# Swapping residues in a nanobody against a bifunctional nuclease family protein

The target is a bifunctional nuclease family protein from Propionibacteriaceae.

Target sequence: MIQLLFGDVRVTDHAVSPVLVLKELDGERQLAIWISAAAGAAILSALEPESVDYPSTHDLLVEALASQGALIERLNITSAADGIFHAELSINGMTVTCRASDGVALALRCGAPMFVADEVMADAGVTQAQLAAGDEWPESTADEVEQFRAFLANVNADDFDERS

Starting nanobody (numbered sequentially along the chain): QVQLQESGGGLVQAGGSLRLSCAASGTSFRFYLMGWYRQAPGKEREFVATITIKGYGRYADSVKGRFTISRDNAKNTVYLQMNSLKPEDTAVYYCAVWDKYVVSLNGGADYWGQGTQVTVSS

Predicted starting complex, target first:
């Protein structure tokens, strides 16, 4: 298993879904995972203080686990096929299957370490240079990230399908 | 540029309590992860607790149930409430903060405080 850090949520093309970037802790490789707009908002929300009257669904889930004495111990990205990354959470020694995007949104809220299988990084990993060269959309900036967050706040109740 | 100012250390008898504080200055940026490490004489620095910007804490097994970490995001300040203190808790306690996008516990905080001494007598 290789440890991952949160990198970014990028908007690569105004006609295309956002991309979750996860970086190898002690290396130059990264994973780029296509996610829904709703998933991107949930992940970015994990990086901000609580600012609303009620917790989001991901915040509520962490609170509900904590009320039962349960701790999210780690996230593992275990396999990838056809652009879909399969993940699992370790919770009090038990394994719960999840989408990679949900796993990241929860792990970031809890400060849980994130990992990927060696074979997944070997097959799907890219370098920073490869990722930058393949991105024709302007580089993600603080302004564009804020614009994307503002867009998601306005469409939070939309008909977005969950894609992995 | 970022400076961490710790306070609250001191001498206390076993079973007693202390509350540590650490304020970050030199930036208006709110840190994603803040925490505490400690180092006893002759030992390596060890993890004590961390807390995310959302307020969820994680603890070393040795302090679970006795220590409570909290933070005030408006003041960019992290606290450690230490109850039921034991002589083995005697150490220099270091405030630690991480960059906005980095979650690593492998001894690599981006900024460290100067340390505050906690001494627990039997």
């Amino acid at each position: 298993m290789i440890q991952l850090l949160f990198g970014d949520v990028r908007v690569t093309d105004h006609a295309v879904s956002p991309v979750l970037v996860l970086k190898e802790l002690d290396g130059e490789r990264q994973l780029a995972i296509w996610i829904s707009a709703a998933a991107g908002a949930a992940i970015l929300s994990a990086l901000e203080p609580e600012s609303v009257d009620y917790p989001s669904t991901h915040d509520l889930l962490v609170e509900a686990l904590a009320s039962q004495g349960a701790l999210i111990e780690r996230l593992n990205i275990t396999s990838a096929a056809d652009g879909i990354f399969h993940a699992e959470l370790s919770i009090n020694g038990m394994t719960v299957t999840c989408r990679a995007s949900d796993g990241v949104a929860l792990a970031l809220r809890c400060g849980a370490p994130m990992f990927v299988a060696d074979e997944v990084m070997a097959d799907a990993g890219v370098t920073q240079a490869q990722l930058a060269a393949g991105d024709e959309w302007p580089e993600s900036t603080a302004d564009e990230v804020e614009q994307f967050r503002a867009f998601l706040a306005n469409v939070n109740a939309d008909d977005f399908d969950e894609r992995s | 540029q970022v400076q961490l100012q710790e306070s609250g250390g001191g001498l206390v008898q076993a079973g007693g309590s202390l509350r540590l504080s650490c304020a970050a200055s030199g930036t208006s940026f709110r840190f994603y992860l803040m925490g505490w490490y400690r180092q006893a004489p002759g030992k390596e620095r060890e993890f004590v607790a961390t807390i995310t910007i959302k307020g969820y804490g994680r603890y070393a097994d040795s302090v679970k149930g006795r220590f409570t970490i909290s933070r005030d995001n408006a003041k960019n300040t992290v606290y450690l409430q230490m109850n039921s203190l034991k002589p083995e808790d005697t150490a220099v306690y270091y405030c630690a903060v991480w960059d906005k996008y980095v979650v690593s516990l492998n001894g690599g905080a981006d900024y460290w405080g100067q340390g505050t001494q906690v001494t627990v007598s039997s």

Every structure and binding outcome here is a computer prediction, not a measurement.

## The CDR loops and the target surface

Does Y101N/V103W make the starting nanobody, our first template, a weaker predicted binder?

Prediction: Not weaker, just about equivalent. The binder's Tyr101 rests against the target's Phe6 and Leu47, while Asn101 finds no lasting partner. Trp103 gives up valine's contact with target Gly111 and only grazes Leu5. These CDR3 contacts seem dispensable at this stage, and the template stays.

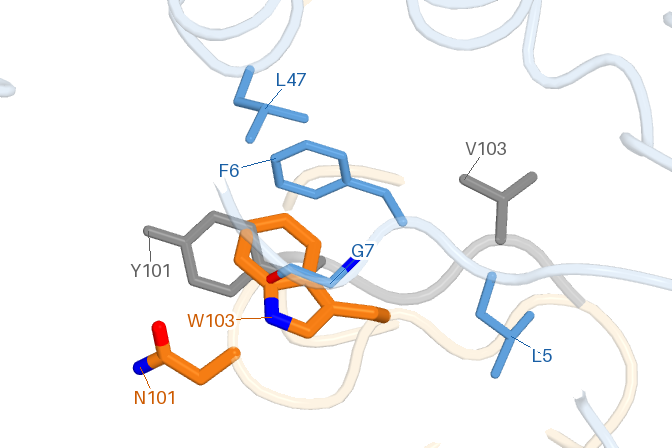
Y101N/V103W near target Leu5, Phe6 and Leu47, with old side chains in gray, new ones in orange and target residues in blue. Dashes in these pictures mark polar contacts in a single prediction; the discussion ignores those that don't recur across predictions.

Does K54H/Y56F/K100L weaken or strengthen predicted binding?

Prediction: Neither; it holds about steady, so the template is unchanged. In CDR2, His54 keeps lysine's hydrogen bonds to the backbone of target Ser45 and Glu48, and replaces the salt bridge to Asp59 with a hydrogen bond. Phe56 loses tyrosine's bond to the Asp59 backbone, while Leu100 settles against target Phe6 and Leu47. Gains and losses may cancel.

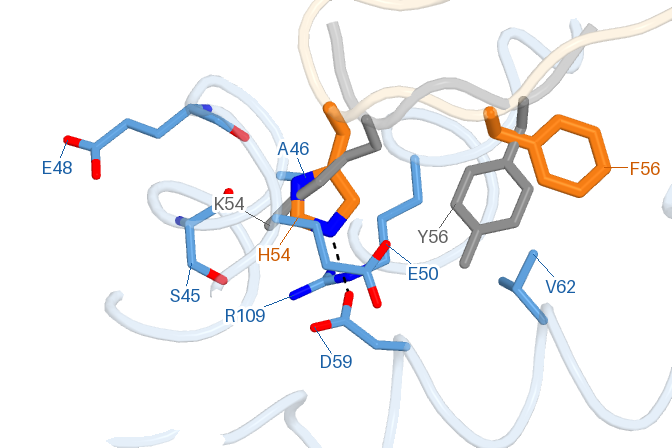
K54H and Y56F beside target Ser45, Glu48, Asp59 and Val62.

What is the expected binding outcome of Y32F/T52L?

Prediction: Probably greatly diminished binding, with no reliable placement on the target. In the template, Tyr32 of CDR1 and Thr52 of CDR2 hydrogen-bond to the backbone of target Leu108 and Arg109, respectively. Both swaps remove a hydroxyl, and leucine adds bulk, so the mutant may lose two neighbouring anchors at once.

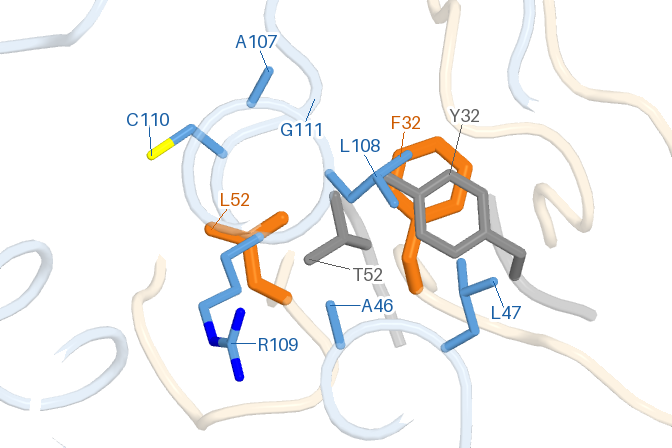
Y32F/T52L by target Leu108, Arg109 and Cys110.

How would you characterise the modelled binding of K54L/S104L?

Prediction: Severely impaired, and the model cannot settle on a bound position. Leucine's side chain can supply neither Lys54's hydrogen bonds nor its salt bridge to target Asp59. Histidine kept polar contacts there, which points to position 54, but enlarging Ser104 near target Leu5 and Leu25 could also contribute.

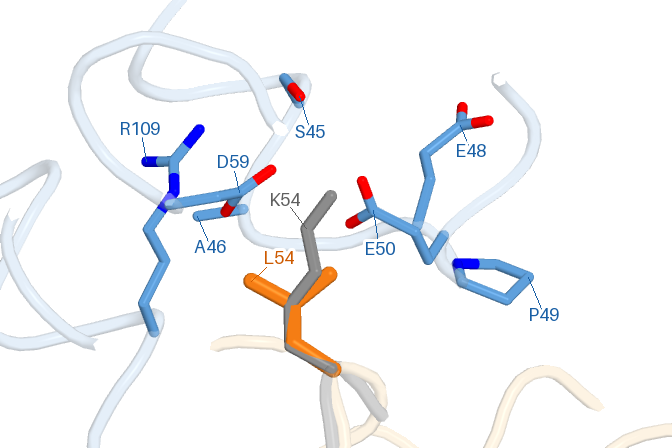
K54L, overlaid on the template's pose, among target Ser45, Glu48 and Asp59.

## CDR2 near target Cys110, and the CDR3 edge

Might Y56V/V102D make this a weaker binder in the model?

Prediction: Not weaker; stronger, in fact, and this mutant becomes the template. Val56 still lies against target Arg109 and Cys110, but lets go of Asp59 and Val62. Nearby, the binder's Arg58 gains contact with target Leu71 and a hydrogen bond to the Cys110 backbone. Asp102, like valine before it, only brushes target Leu5. The smaller residue at 56 may let CDR2 seat better, although neither swap is tested alone.

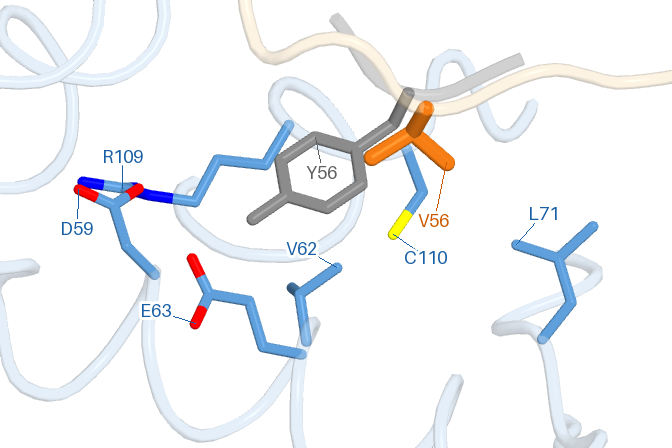
Y56V with target Asp59, Val62, Arg109 and Cys110.

Is S104G/L105M predicted to weaken or strengthen binding?

Prediction: Neither; binding is roughly level and the template stays. Ser104 only skims target Leu5 and Leu25, and Leu105 only skims Gly111. Their replacements make no lasting contact, so there is apparently little to lose here.

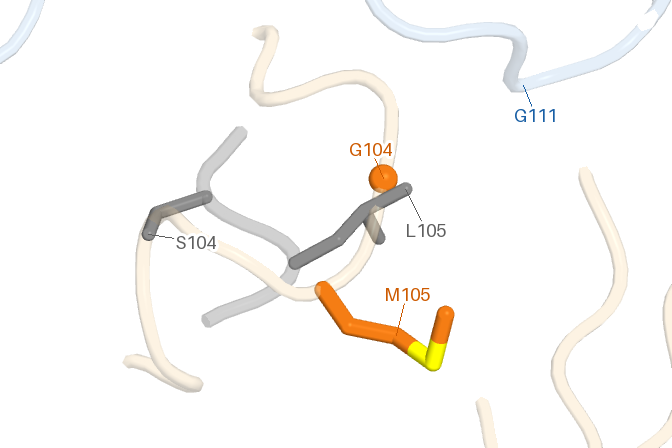
S104G/L105M near target Gly111, with the old binder overlaid on the new pose.

What binding outcome should we expect from G57L/R58K?

Prediction: Probably much weaker binding. Lys58 keeps the charge and the contact with target Leu71, but loses arginine's hydrogen bonds to the backbone of Ile72 and Cys110. Arginine's broad guanidinium group can bridge carbonyls that lysine's single amine may not reach. Leu57 gains no steady contact, and replacing a flexible glycine could also strain the loop.

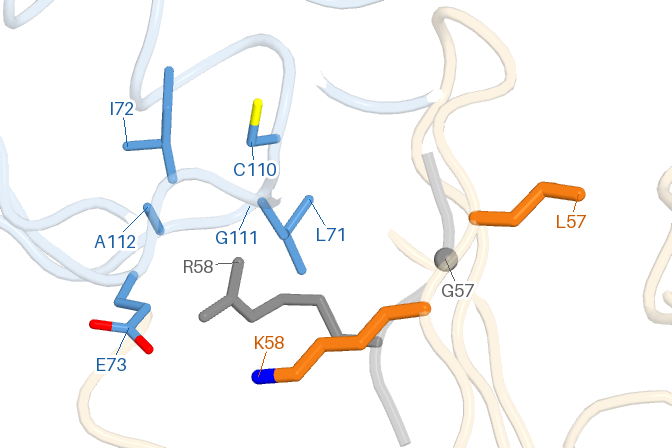
G57L/R58K facing target Leu71, Ile72 and Cys110.

How does V56L/Y101H fare in predicted binding?

Prediction: It is heavily impaired. Leu56 reaches target Val62 and Leu71 but leaves Arg109, as does the binder's Thr52. His101 keeps target Phe6 and loses Leu47. Yet Phe56 makes the same contacts as Leu56 in a tolerated mutant, and so does a mutant lacking Tyr101 hold up, so the contacts do not explain a drop this large.

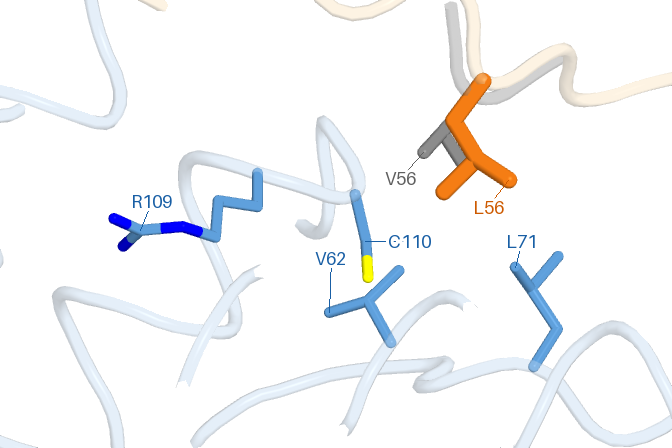
V56L among target Val62, Leu71, Arg109 and Cys110.

Would G57E/R58V leave us with a weaker predicted binder?

Prediction: Yes, a far weaker one, with no dependable bound structure. Valine's side chain cannot make Arg58's hydrogen bonds to target Ile72 and Cys110, and glutamate puts a charge beside the hydrophobic Leu71. Positions 57 and 58 again change together, so their effects cannot be separated.

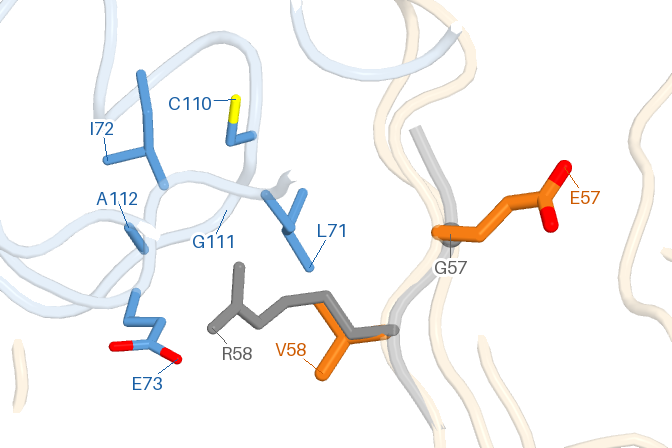
G57E/R58V, overlaid on the template's pose, near target Leu71, Ile72 and Cys110.

## CDR1 and the target backbone

Does Y32F/L105V strengthen or weaken binding in the model?

Prediction: It weakens binding. Phe32 still lies against target Leu47 and Leu108, but has no hydroxyl to bond with the Leu108 backbone. Val105 loses only a faint touch on target Gly111. Since methionine is tolerated at 105, the missing hydroxyl is the likelier cause.

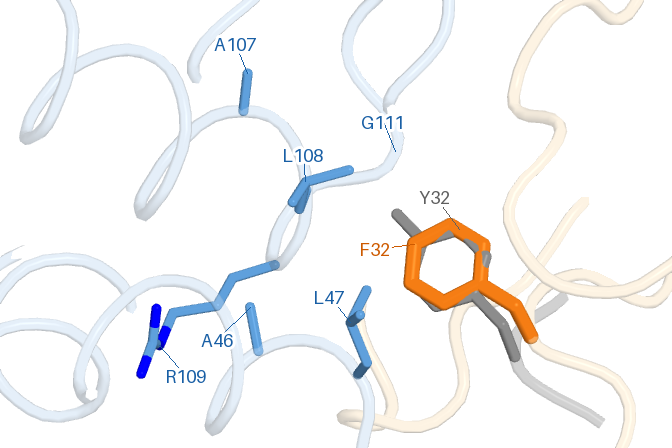
Y32F against target Leu47 and Leu108.

What is the expected effect of R30T/R58A on binding?

Prediction: Probably diminished binding. Thr30 loses arginine's contact with target Pro49, and Ala58 loses Leu71 and both backbone hydrogen bonds. Val56 picks up target Val62, evidently too little to compensate. The Pro49 contact also vanishes in tolerated mutants, which suggests Arg58 matters more. Here it is lost with Gly57 intact, and the drop is milder.

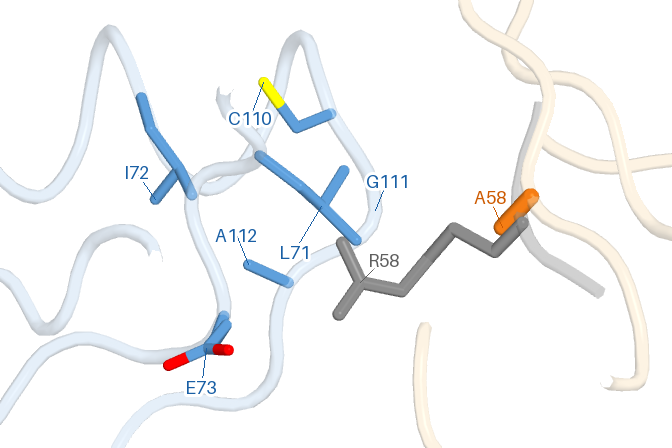
R58A opposite target Leu71, Ile72 and Cys110.

## CDR3 around target Phe6 and Leu47

How would you describe the predicted binding of V103W alone?

Prediction: Essentially unchanged, and the template stays. Val103 grazes target Leu5, and Trp103 grazes Leu108 instead. A large aromatic ring helps mainly when it is buried, and this one finds little to lie against.

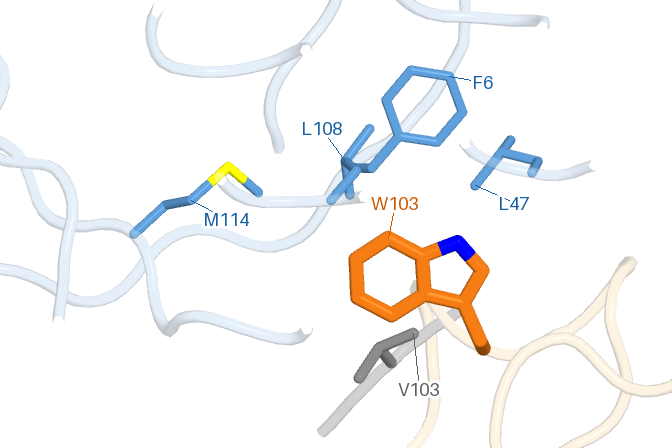
V103W near target Phe6, Leu47 and Leu108.

Does D102T make the nanobody a weaker predicted binder?

Prediction: No, a stronger one, and it becomes the template. Thr102 makes no lasting target contact itself, so the effect looks indirect. The binder's Lys100 gains a salt bridge to target Glu48, Leu105 meets Phe6 and Phe29 meets Pro49, while Tyr101 leaves Leu47. Removing a negative charge near an acidic target, or reshaping the loop, could account for the gain.

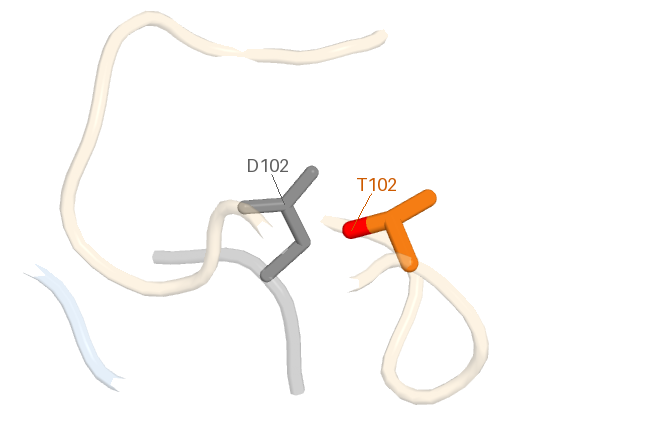
D102T, with the old binder overlaid on the new pose and no target residue close enough to draw.

Is S104A expected to weaken or strengthen binding?

Prediction: It weakens binding. Ser104 lightly touches target Leu5 and Phe6, and Ala104 keeps only Leu5. The larger change is next door, where the binder's Leu105 comes away from target Phe6 and Leu47. Serine may support this particular loop shape, though glycine is tolerated on an earlier template.

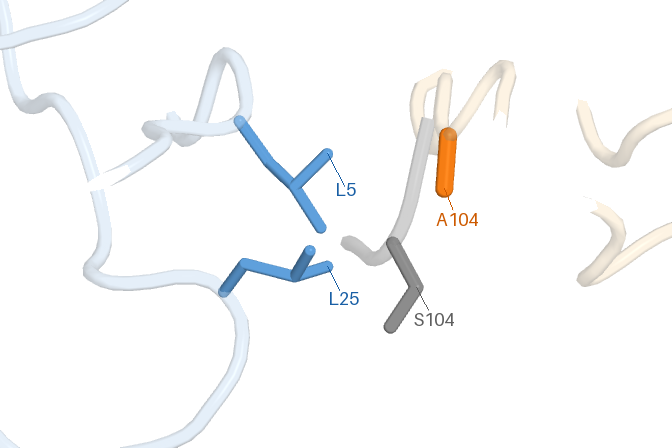
S104A near target Leu5 and Leu25, with the old binder overlaid on the new pose.

What binding outcome is expected for K100V/V103W/S104A?

Prediction: Probably improved binding, and all three swaps enter the template. Val100 trades the salt bridge with target Glu48 for hydrophobic contact with Phe6 and Leu47. Ala104 now rests on target Leu25, while Trp103 remains peripheral. The binder's Tyr101 gains target Phe6 and Gly7, and framework Asn73 reaches Pro49, though Phe29 and Leu105 lose their recent contacts.

On their own, in earlier templates, V103W is neutral and S104A costly. Val100 may therefore be what lets the loop repack, but it is never tested alone.

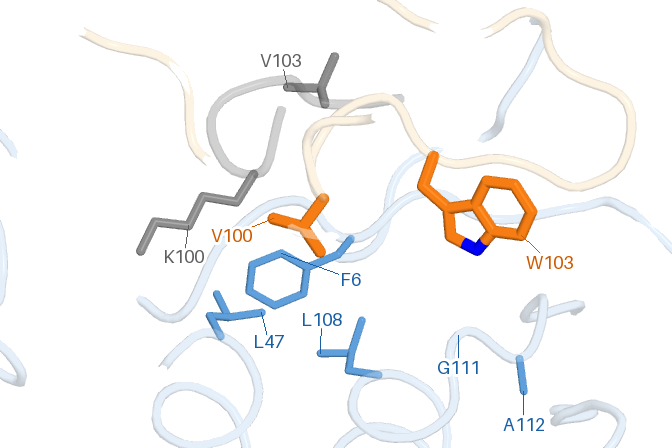
K100V and V103W near target Phe6, Leu47 and Gly111, with the old binder overlaid on the new pose.

## The CDRs on either side of target Leu47

How would you characterise predicted binding for Y32T/V100I/Y101R?

Prediction: Badly impaired. Thr32 loses tyrosine's contact and hydrogen bond with target Leu108, and Ile100 shifts from Phe6 toward Leu108. The binder's Leu105 also loses a backbone hydrogen bond to target Gln3. Arg101 adds a salt bridge to target Glu144 and a bond to the Gly7 backbone, without rescuing the mutant. Losing Tyr32 is a plausible cause, in line with both Y32F mutants.

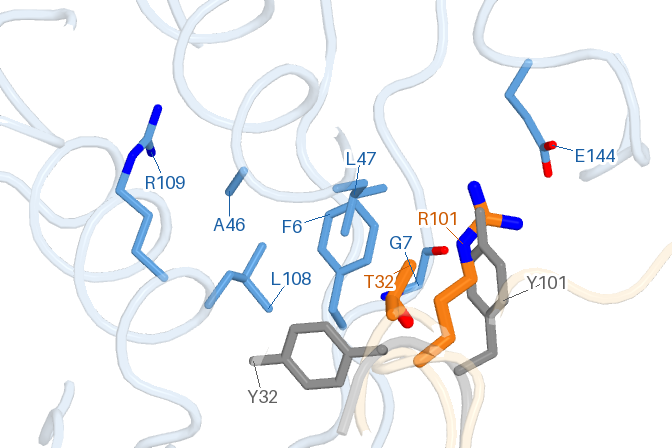
Y32T and Y101R with target Phe6, Gly7, Leu108 and Glu144.

Might R30V/I53V/K54M give a weaker binder in the model?

Prediction: Yes, much weaker, with no trustworthy docked structure. Arg30 only brushes target Leu47, but Ile53 lies along Leu47, Glu48 and Pro49, and valine offers less surface to cover them. Met54 approximates lysine's shape without its charged tip. As with Leu54, lost polar contacts are a likely contributor, though no swap is isolated.

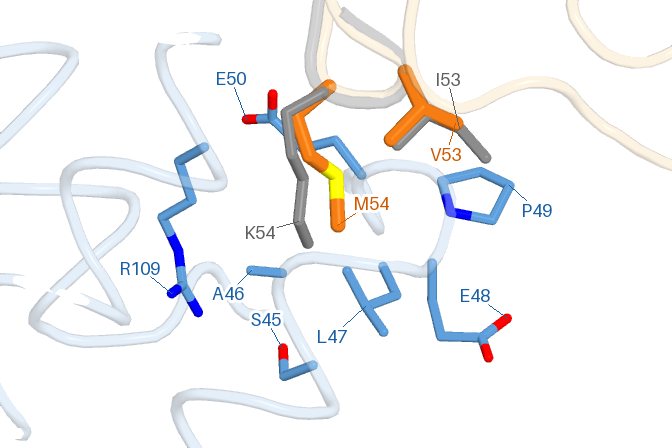
I53V and K54M, overlaid on the template's pose, by target Ser45, Leu47, Glu48 and Pro49.

## What this target wants from a binder

The best design carries Y56V/K100V/V102T/V103W/S104A relative to the start. It is predicted to bind far better, with a confidently modelled interface.

Final nanobody: QVQLQESGGGLVQAGGSLRLSCAASGTSFRFYLMGWYRQAPGKEREFVATITIKGVGRYADSVKGRFTISRDNAKNTVYLQMNSLKPEDTAVYYCAVWDVYTWALNGGADYWGQGTQVTVSS

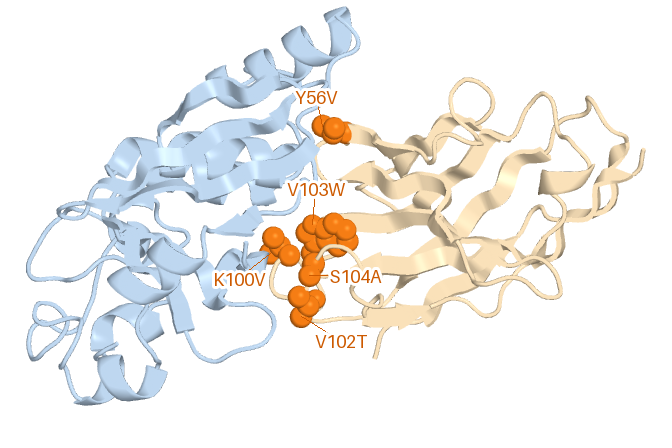
The final complex, with the target in pale blue, the binder in pale orange and side chains that differ from the start as orange spheres.

Above all, the predictions favor side chains that hydrogen-bond to the target's backbone. The binder's Tyr32 reaches target Leu108, Thr52 reaches Arg109, and Arg58 bridges Ile72 and Cys110. Position 54 appears to need a polar donor for target Ser45, Glu48 and Asp59, with lysine retained and histidine tolerated.

Around those anchors, they favor compact hydrophobic contacts: Ile53 along target Leu47 to Pro49, Val56 on Arg109 and Cys110, and Val100 on Phe6 and Leu47, with Tyr101 alongside. CDR3 is more adaptable. Threonine is preferred to aspartate at 102, and the value of Ala104 depends on its neighbours.

The swaps to avoid are those that strip an anchor of its hydrogen bonds, even mild-looking ones such as Y32F or R58K, and possibly any that replace Gly57. These lessons are inferred from mutants with several swaps, so they hold better as a pattern than as a verdict on any one residue.